# Reading an interface: a minibinder for SapC

The target is the peptide transporter permease SapC from Streptomyces, possibly a single domain of it: MKPFLGLAAIALGAAHIALAEKRHRESQHLAFVRLHSDLARDTAGDARFTEIINADLYAHLDVDGRAQMVTANRWVSLWSAMLRLGFITRASARQIADTFMQSETNRSYWKLASNYRRTGARDRHDERFIEIMADSYANSQAA

The starting design is a 63-residue minibinder: MDREKEEVLRAMIEMLRRMMREEERHRHHHHHHHHHHASALMRLLELMLRIFEEALERVLRSR

In silico complex, binder last:
């Protein structure tokens, strides 16, 4: 009788199943990231496309301002997904956020969008990313 | 899974390189004699490119 071999096989099988589920979830999130990156690229130069997909949040802005807000929103959404998927670390996300907030346009985006993103946060991954962005924004406002 | 991560990272890196080339060409047309600091956009693109290239290298090493 070899009961330790049976237990080892069961443990390996359970680990394999858990890894397969994790990889499936990652694949779904990767497809989302790829779609967002394609949309960000496609919207960069088309003001009419920007108007079609703009939320009312940007309605007070002219066409160029709306295009800038939509572009910023797509970058921020991409980085949120990349942090969730482990493509980037929290330290790297903070470097990105700090650099992002050096632009007045990007700070304006965050001022407009931050409450919407907090309200829409789905889980701790979203909340963690929003905290990183909010910290960088606050630091950019300090003299 | 790692193959999909690789494909996404390669696409992002290529997009960033195209955006950096376009931004550099645009800045060249506006040049005058004073020293110019890198634009906020160029700094962001350079940082992202470095981060994504490092991430791709990690994915390829884990094969």
């Amino acid at each position: 009788m070899k009961p330790f071999l049976g237990l080892a096989a069961i443990a390996l099988g359970a680990a394999h199943i858990a890894l397969a589920e994790k990889r499936h979830r990652e694949s779904q999130h990767l497809a989302f990231v790829r779609l967002h990156s394609d949309l960000a690229r496609d919207t960069a130069g088309d003001a009419r496309f920007t108007e079609i997909i703009n939320a009312d949040l940007y309605a007070h802005l002219d066409v160029d301002g709306r295009a800038q807000m939509v572009t910023a929103n797509r970058w921020v959404s991409l980085w949120s997904a990349m942090l969730r998927l482990g493509f980037i670390t929290r330290a790297s996300a903070r470097q990105i956020a700090d650099t992002f907030m050096q632009s007045e346009t990007n700070r304006s985006y965050w001022k407009l969008a931050s409450n919407y993103r907090r309200t829409g946060a789905r889980d701790r991954h979203d909340e963690r990313f929003i905290e990183i962005m909010a910290d960088s924004y606050a630091n950019s406002q300090a003299a | 899974m790692d193959r999909e991560k690789e494909e996404v990272l390669r696409a992002m890196i290529e997009m960033l390189r195209r955006m950096m080339r376009e931004e550099e060409r645009h800045r060249h047309h506006h040049h005058h004699h004073h020293h110019h600091h890198a634009s906020a956009l160029m700094r962001l693109l350079e940082l992202m490119l470095r981060i994504f290239e490092e991430a791709l290298e990690r994915v390829l090493r884990s094969r």

Every structure and every effect on binding described here is a computational prediction, not a measurement.

The site is mostly helical. Target Trp75, Leu78, Trp79, Met82 and Ile96 form a hydrophobic surface that extends to loop residues Phe87 and Ile88, with polar Gln95, Thr99 and Gln102 alongside. The binder's first helix meets the site through Lys5, Leu9, Met12, Met15 and Met19, and its second through Arg43, Leu44, Leu47, Met48, Ile51 and Phe52. Each step modifies the current lead, meaning the best design so far, and is compared with it.

## Step 1

Problem: How do histidine 37 to glutamate and leucine 45 to tyrosine together affect the bound state?

Solution: It is predicted to be greatly stabilised. Neither original second-helix residue has a steady target contact. In the shifted pose, Glu37 hydrogen-bonds to target Ser103 and the backbone of Glu104, despite that residue's like charge. Tyr45 hydrogen-bonds to target Glu21 and rests against Trp75, while binder Leu44 gains target Phe100. This step cannot divide the credit, and both substitutions carry forward in the new lead.

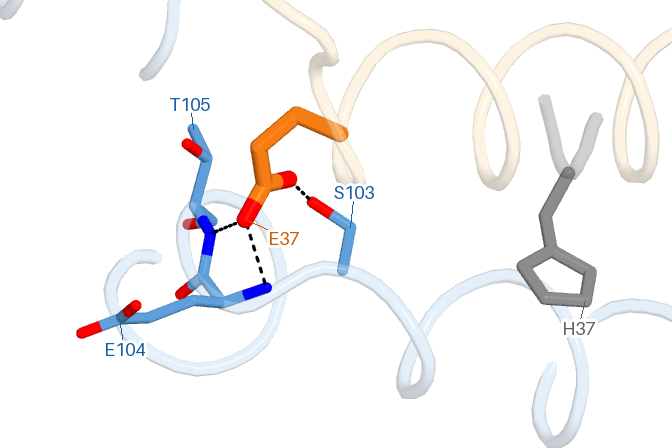
Histidine 37 to glutamate, with the old side chain (gray) overlaid on the new pose, the new side chain in orange, and target Ser103, Glu104 and Thr105 in blue. Here and below, any dashes link polar atoms that lie close in one sampled model; the text counts only contacts that most of the models share.

## Step 2

Problem: Does glutamate 22 to alanine make the binder bind better?

Solution: No, predicted binding stays about the same. The pose shifts, but neither side chain at this first-helix position steadily touches the target, so there is probably little to lose. The current lead keeps Glu22.

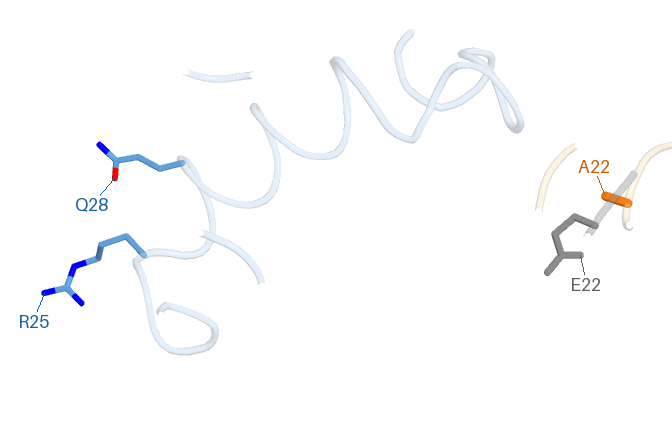
Glutamate 22 to alanine, with target Arg25 and Gln28.

## Step 3

Problem: Would passing over glutamate 37 to glutamine mean missing a better binder?

Solution: No, predicted binding declines sharply. Glutamine is similar in size but uncharged, and it loses the hydrogen bonds to target Ser103 and Glu104. The pose moves, and binder Leu44 leaves target Phe100. A carboxylate seems better suited to these hydroxyl and backbone partners, so Glu37 stays.

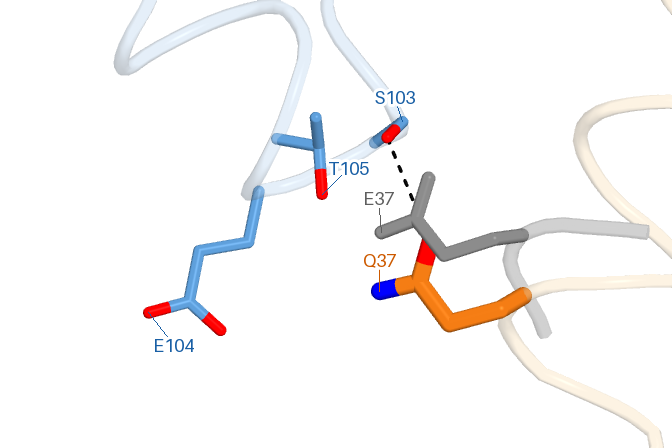
Glutamate 37 to glutamine, with target Ser103, Glu104 and Thr105.

## Step 4

Problem: What happens to binding with lysine 5 to histidine?

Solution: It is predicted to weaken, and Lys5 stays. Both side chains reach from the first helix to target Phe87, so the contacts do not explain the loss. Flexible lysine may fit this loop more easily than a ring does.

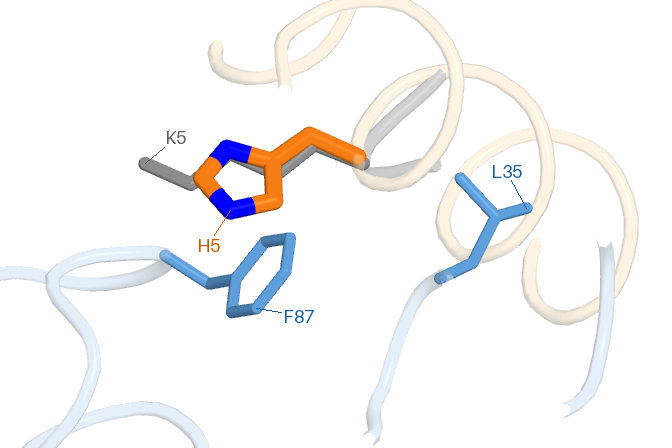
Lysine 5 to histidine, overlaid in the new pose, with target Leu35 and Phe87.

## Step 5

Problem: How do valine 8 to isoleucine and leucine 44 to asparagine look for binding?

Solution: Very poor: predicted binding deteriorates greatly, and neither is kept. In the current lead, first-helix Val8 grazes target Leu7 and Ile10, while Leu44 nestles against target Trp79, Thr99 and Phe100. Polar asparagine may suit those aromatic neighbours badly, but the variant cannot be placed reliably, and either substitution could be responsible.

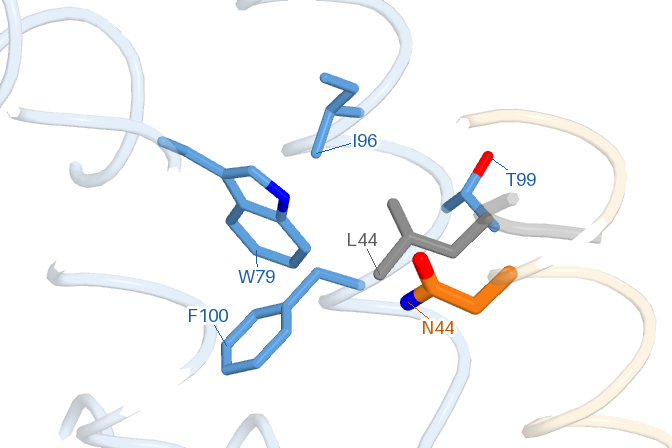
Leucine 44 to asparagine, with target Trp79, Ile96, Thr99 and Phe100.

## Step 6

Problem: If we introduce leucine 47 to glutamine, does binding go down?

Solution: Yes, it drops steeply in the prediction. Leu47 lies against target Gln95, Ile96 and Thr99. Glutamine keeps the polar neighbours but loses Ile96 as the pose shifts, suggesting that this position needs to maintain that hydrophobic contact. The current lead is unchanged.

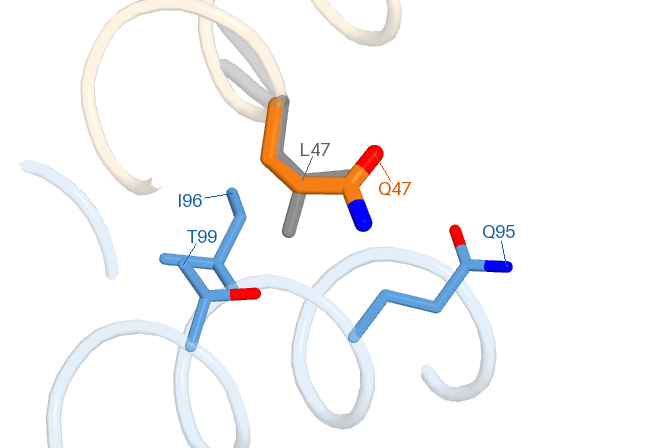
Leucine 47 to glutamine, overlaid in the new pose, with target Gln95, Ile96 and Thr99.

## Step 7

Problem: How would you characterise the impact of phenylalanine 52 to serine on the bound state?

Solution: The modelled bound state is destabilised. The ring of Phe52 presses against target Met82, which small, polar serine scarcely reaches in the altered pose. Lost hydrophobic packing is the likely cost, and Phe52 stays.

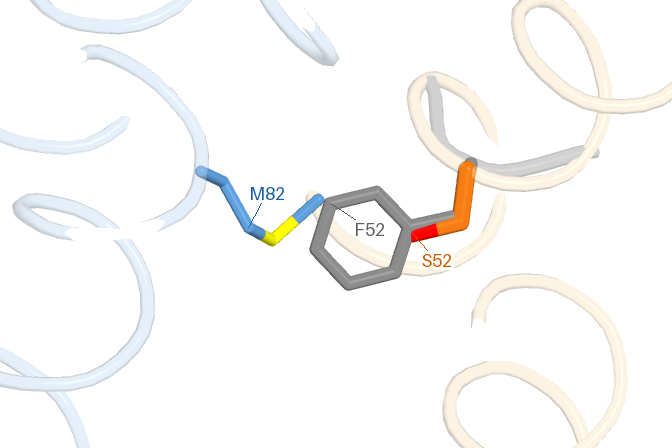
Phenylalanine 52 to serine, overlaid in the new pose, with target Met82.

## Step 8

Problem: Do leucine 44 to alanine and alanine 55 to serine improve binding?

Solution: No, the variant is predicted to bind far worse and is set aside. Alanine is probably too short to replace Leu44 against target Trp79, Thr99 and Phe100. Ala55, further along the second helix, only brushes target Phe87. Suspicion falls on position 44, but paired substitutions and an unreliable pose leave the cause open.

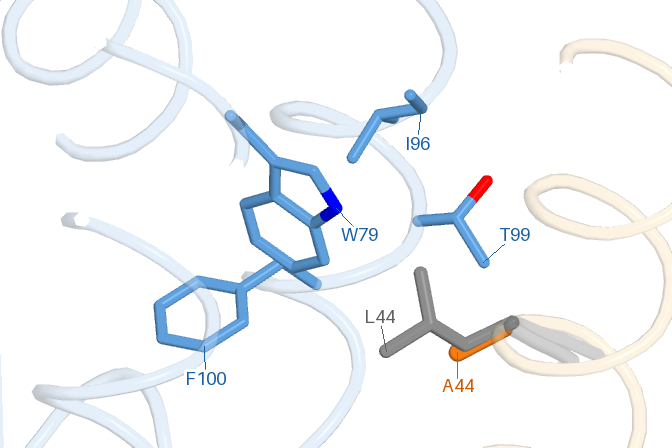
Leucine 44 to alanine, overlaid on the current lead's pose, with target Trp79, Ile96, Thr99 and Phe100.

## Step 9

Problem: Would leaving out valine 8 to tyrosine mean missing a better binder?

Solution: No, computed binding declines sharply, and Val8 stays. Valine makes only glancing contact with target Leu7 and Ile10, but light contact need not mean spare room. An aromatic ring may crowd the interface, although there is no dependable pose to confirm this.

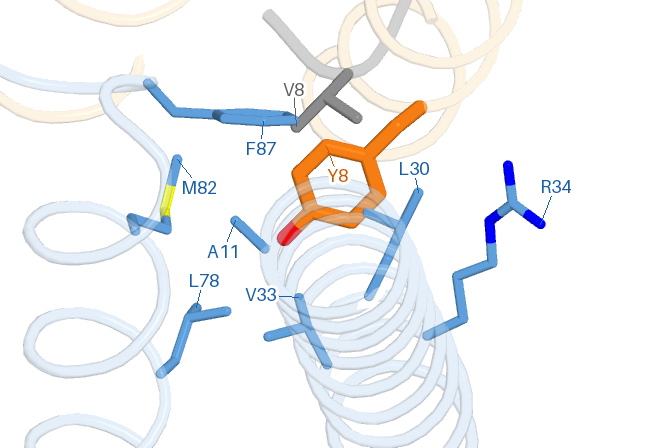
Valine 8 to tyrosine, with target residues including Leu78, Met82 and Phe87.

## Step 10

Problem: What happens to binding with histidine 26 to arginine and tyrosine 45 to leucine?

Solution: It is expected to weaken, so neither is kept. Position 26, on the first helix, has no steady target contact before or after. Leu45 still meets target Trp75 but cannot hydrogen-bond to Glu21, and binder Leu44 loses target Phe100 as the pose moves. This suggests a role for the tyrosine hydroxyl without isolating it.

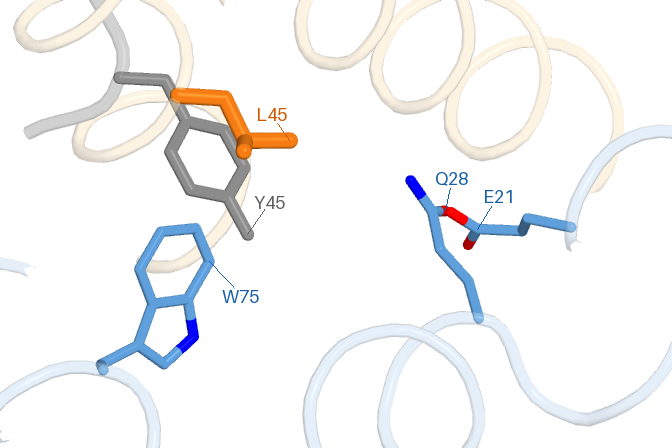
Tyrosine 45 to leucine, with target Glu21, Gln28 and Trp75.

## Step 11

Problem: How does methionine 48 to leucine look for binding?

Solution: Very poor: modelled binding deteriorates greatly. Met48 spans target Trp75 and Trp79, whereas leucine, in a shifted pose, keeps Trp75 and trades Trp79 for Ile96. Both side chains are hydrophobic, so methionine's longer, unbranched shape probably matters. Met48 stays.

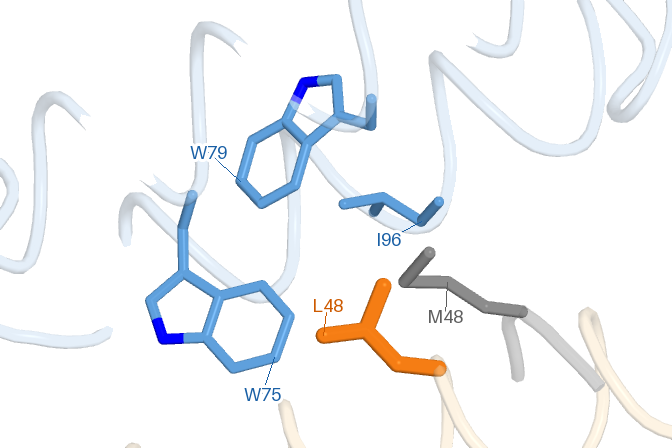
Methionine 48 to leucine, with target Trp75, Trp79 and Ile96.

## Step 12

Problem: If we introduce glutamate 4 to lysine and arginine 58 to methionine, does binding go down?

Solution: Yes, predicted binding drops. Glu4, early in the first helix, rests on target Phe4, and Arg58, late in the second, skims target Phe87. The pose shifts and neither replacement holds a steady contact. Either loss could contribute, and the current lead stands.

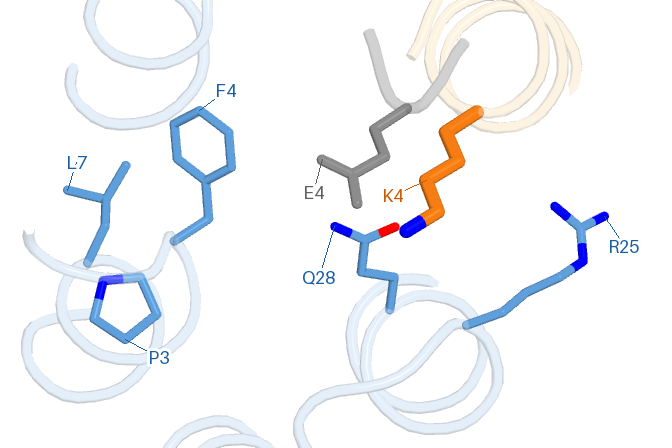
Glutamate 4 to lysine, with target residues including Pro3, Phe4 and Leu7.

## Step 13

Problem: What is the impact of valine 8 to tryptophan on the bound state?

Solution: It is predicted to be strongly destabilised. No trustworthy pose shows what replaces valine's faint contacts with target Leu7 and Ile10. Together with the tyrosine result, this suggests that position 8 tolerates bulky rings poorly. Val8 stays.

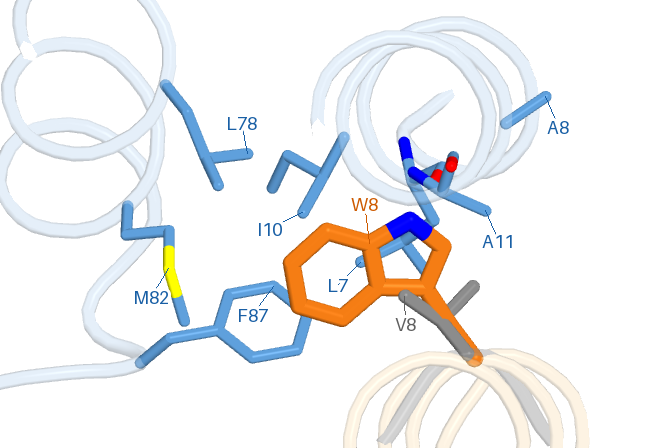
Valine 8 to tryptophan, overlaid on the current lead's pose, with target residues including Leu7, Ile10, Met82 and Phe87.

## Step 14

Problem: Do leucine 16 to methionine and glutamate 37 to glutamine make a better binder?

Solution: No, the variant is predicted to bind worse, and neither is kept. Either residue at first-helix position 16 just grazes target Trp75, while Gln37 again loses the hydrogen bonds to target Ser103 and Glu104. Step 3 makes glutamine the likely cause, though the contacts do not explain the milder decline here.

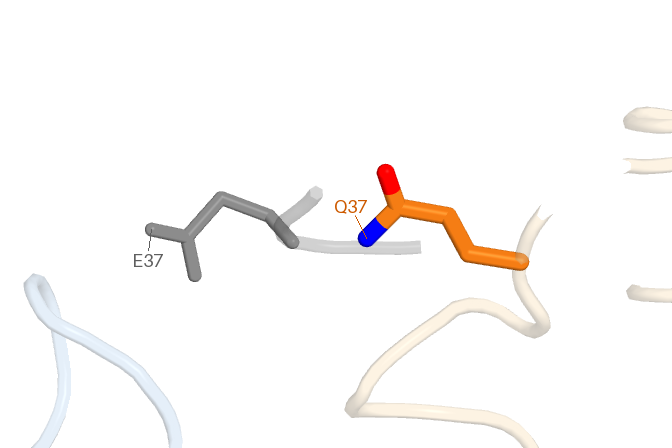
Glutamate 37 to glutamine, overlaid in the new pose, with no target residue near enough to draw.

## Step 15

Problem: Would skipping arginine 58 to phenylalanine mean missing a better binder?

Solution: No, predicted binding falls a long way. Arginine lightly touches target Phe87, and phenylalanine finds no steady partner in the shifted pose. So small a contact change does not explain the size of the effect. Arg58 stays.

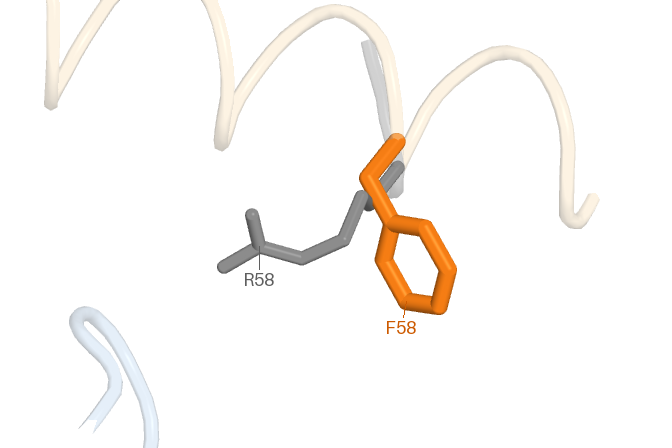
Arginine 58 to phenylalanine, overlaid in the new pose, with no target residue near enough to draw.

## Step 16

Problem: What happens to binding with leucine 47 to threonine?

Solution: It is predicted to improve greatly. Threonine keeps the contacts with target Gln95, Ile96 and Thr99 and adds a hydrogen bond to Thr99. As the pose adjusts, binder Arg50 hydrogen-bonds to target Gln95, while binder Tyr45 leaves target Trp75. Unlike glutamine, threonine pairs a methyl group with a hydroxyl, which apparently suits this partly hydrophobic, partly polar patch. The variant becomes the current lead.

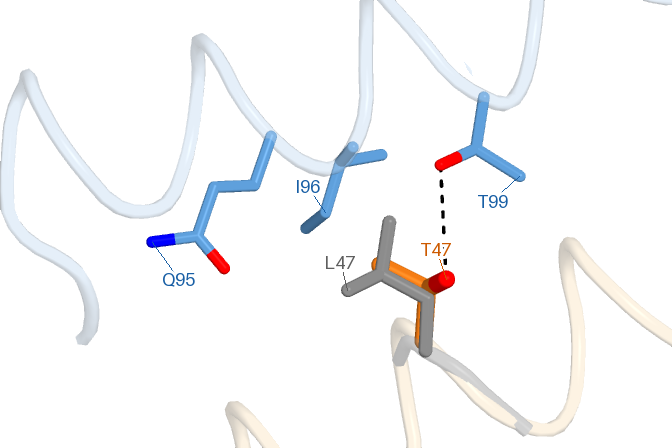
Leucine 47 to threonine, overlaid in the new pose, with target Gln95, Ile96 and Thr99.

## Step 17

Problem: How do methionine 15 to arginine and phenylalanine 52 to leucine look for binding?

Solution: Very poor: computed binding deteriorates sharply. Met15 rests on target Trp75, but charged arginine lies against target His36 and Ala40 in a changed pose. Phe52 covers target Met82 and Ile88 in the current lead, whereas leucine only skims Met82. Both helices give up hydrophobic contacts, so either substitution may be responsible, and neither is kept.

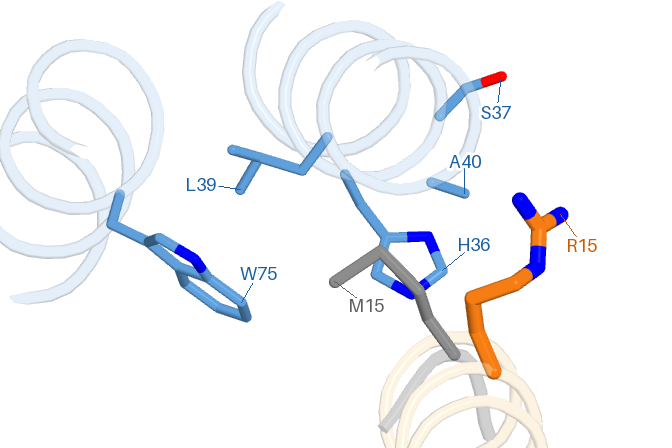
Methionine 15 to arginine, with target residues including His36, Ala40 and Trp75.

## The final design

The best design is the lead from step 16: MDREKEEVLRAMIEMLRRMMREEERHRHHHHHHHHHEASALMRLYETMLRIFEEALERVLRSR

It carries histidine 37 to glutamate, leucine 45 to tyrosine and leucine 47 to threonine. Its interface is confidently modelled, and it is predicted to bind far better than the starting design.

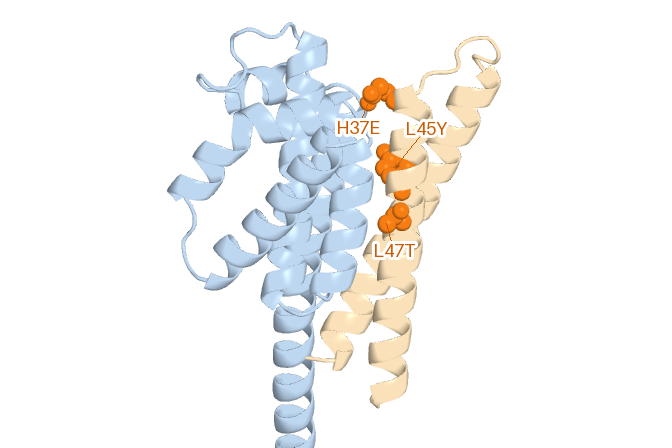
The final complex, with the target pale blue, the binder pale orange, and binder Glu37, Tyr45 and Thr47 as orange spheres.

## What SapC wants from a binder

The predictions favour a closely fitted hydrophobic centre. Binder Leu44 meets target Trp79 and Phe100, flexible Met48 spans target Trp75 and Trp79, Ile51 meets target Ile96, and aromatic Phe52 covers target Met82 and Ile88. On the binder's first helix, Met12 meets target Met82, Met15 and Met19 meet target Trp75, and Lys5, Val8 and Leu9 gather around target Phe87.

Along the polar edge, they favour specific hydrogen-bonding groups: a carboxylate at binder position 37 for target Ser103 and the Glu104 backbone, and threonine at 47 for target Thr99. Binder Arg43 and Arg50 bond to target Gln102 and Gln95, respectively. Tyr45 is retained, but its own contribution remains uncertain.

The predictions disfavour large rings at binder position 8, histidine at 5, glutamine at 37 or 47, leucine at 48, serine at 52 and phenylalanine at 58. Small or polar residues at 44 and arginine at 15 also look risky, though that evidence comes only from paired substitutions.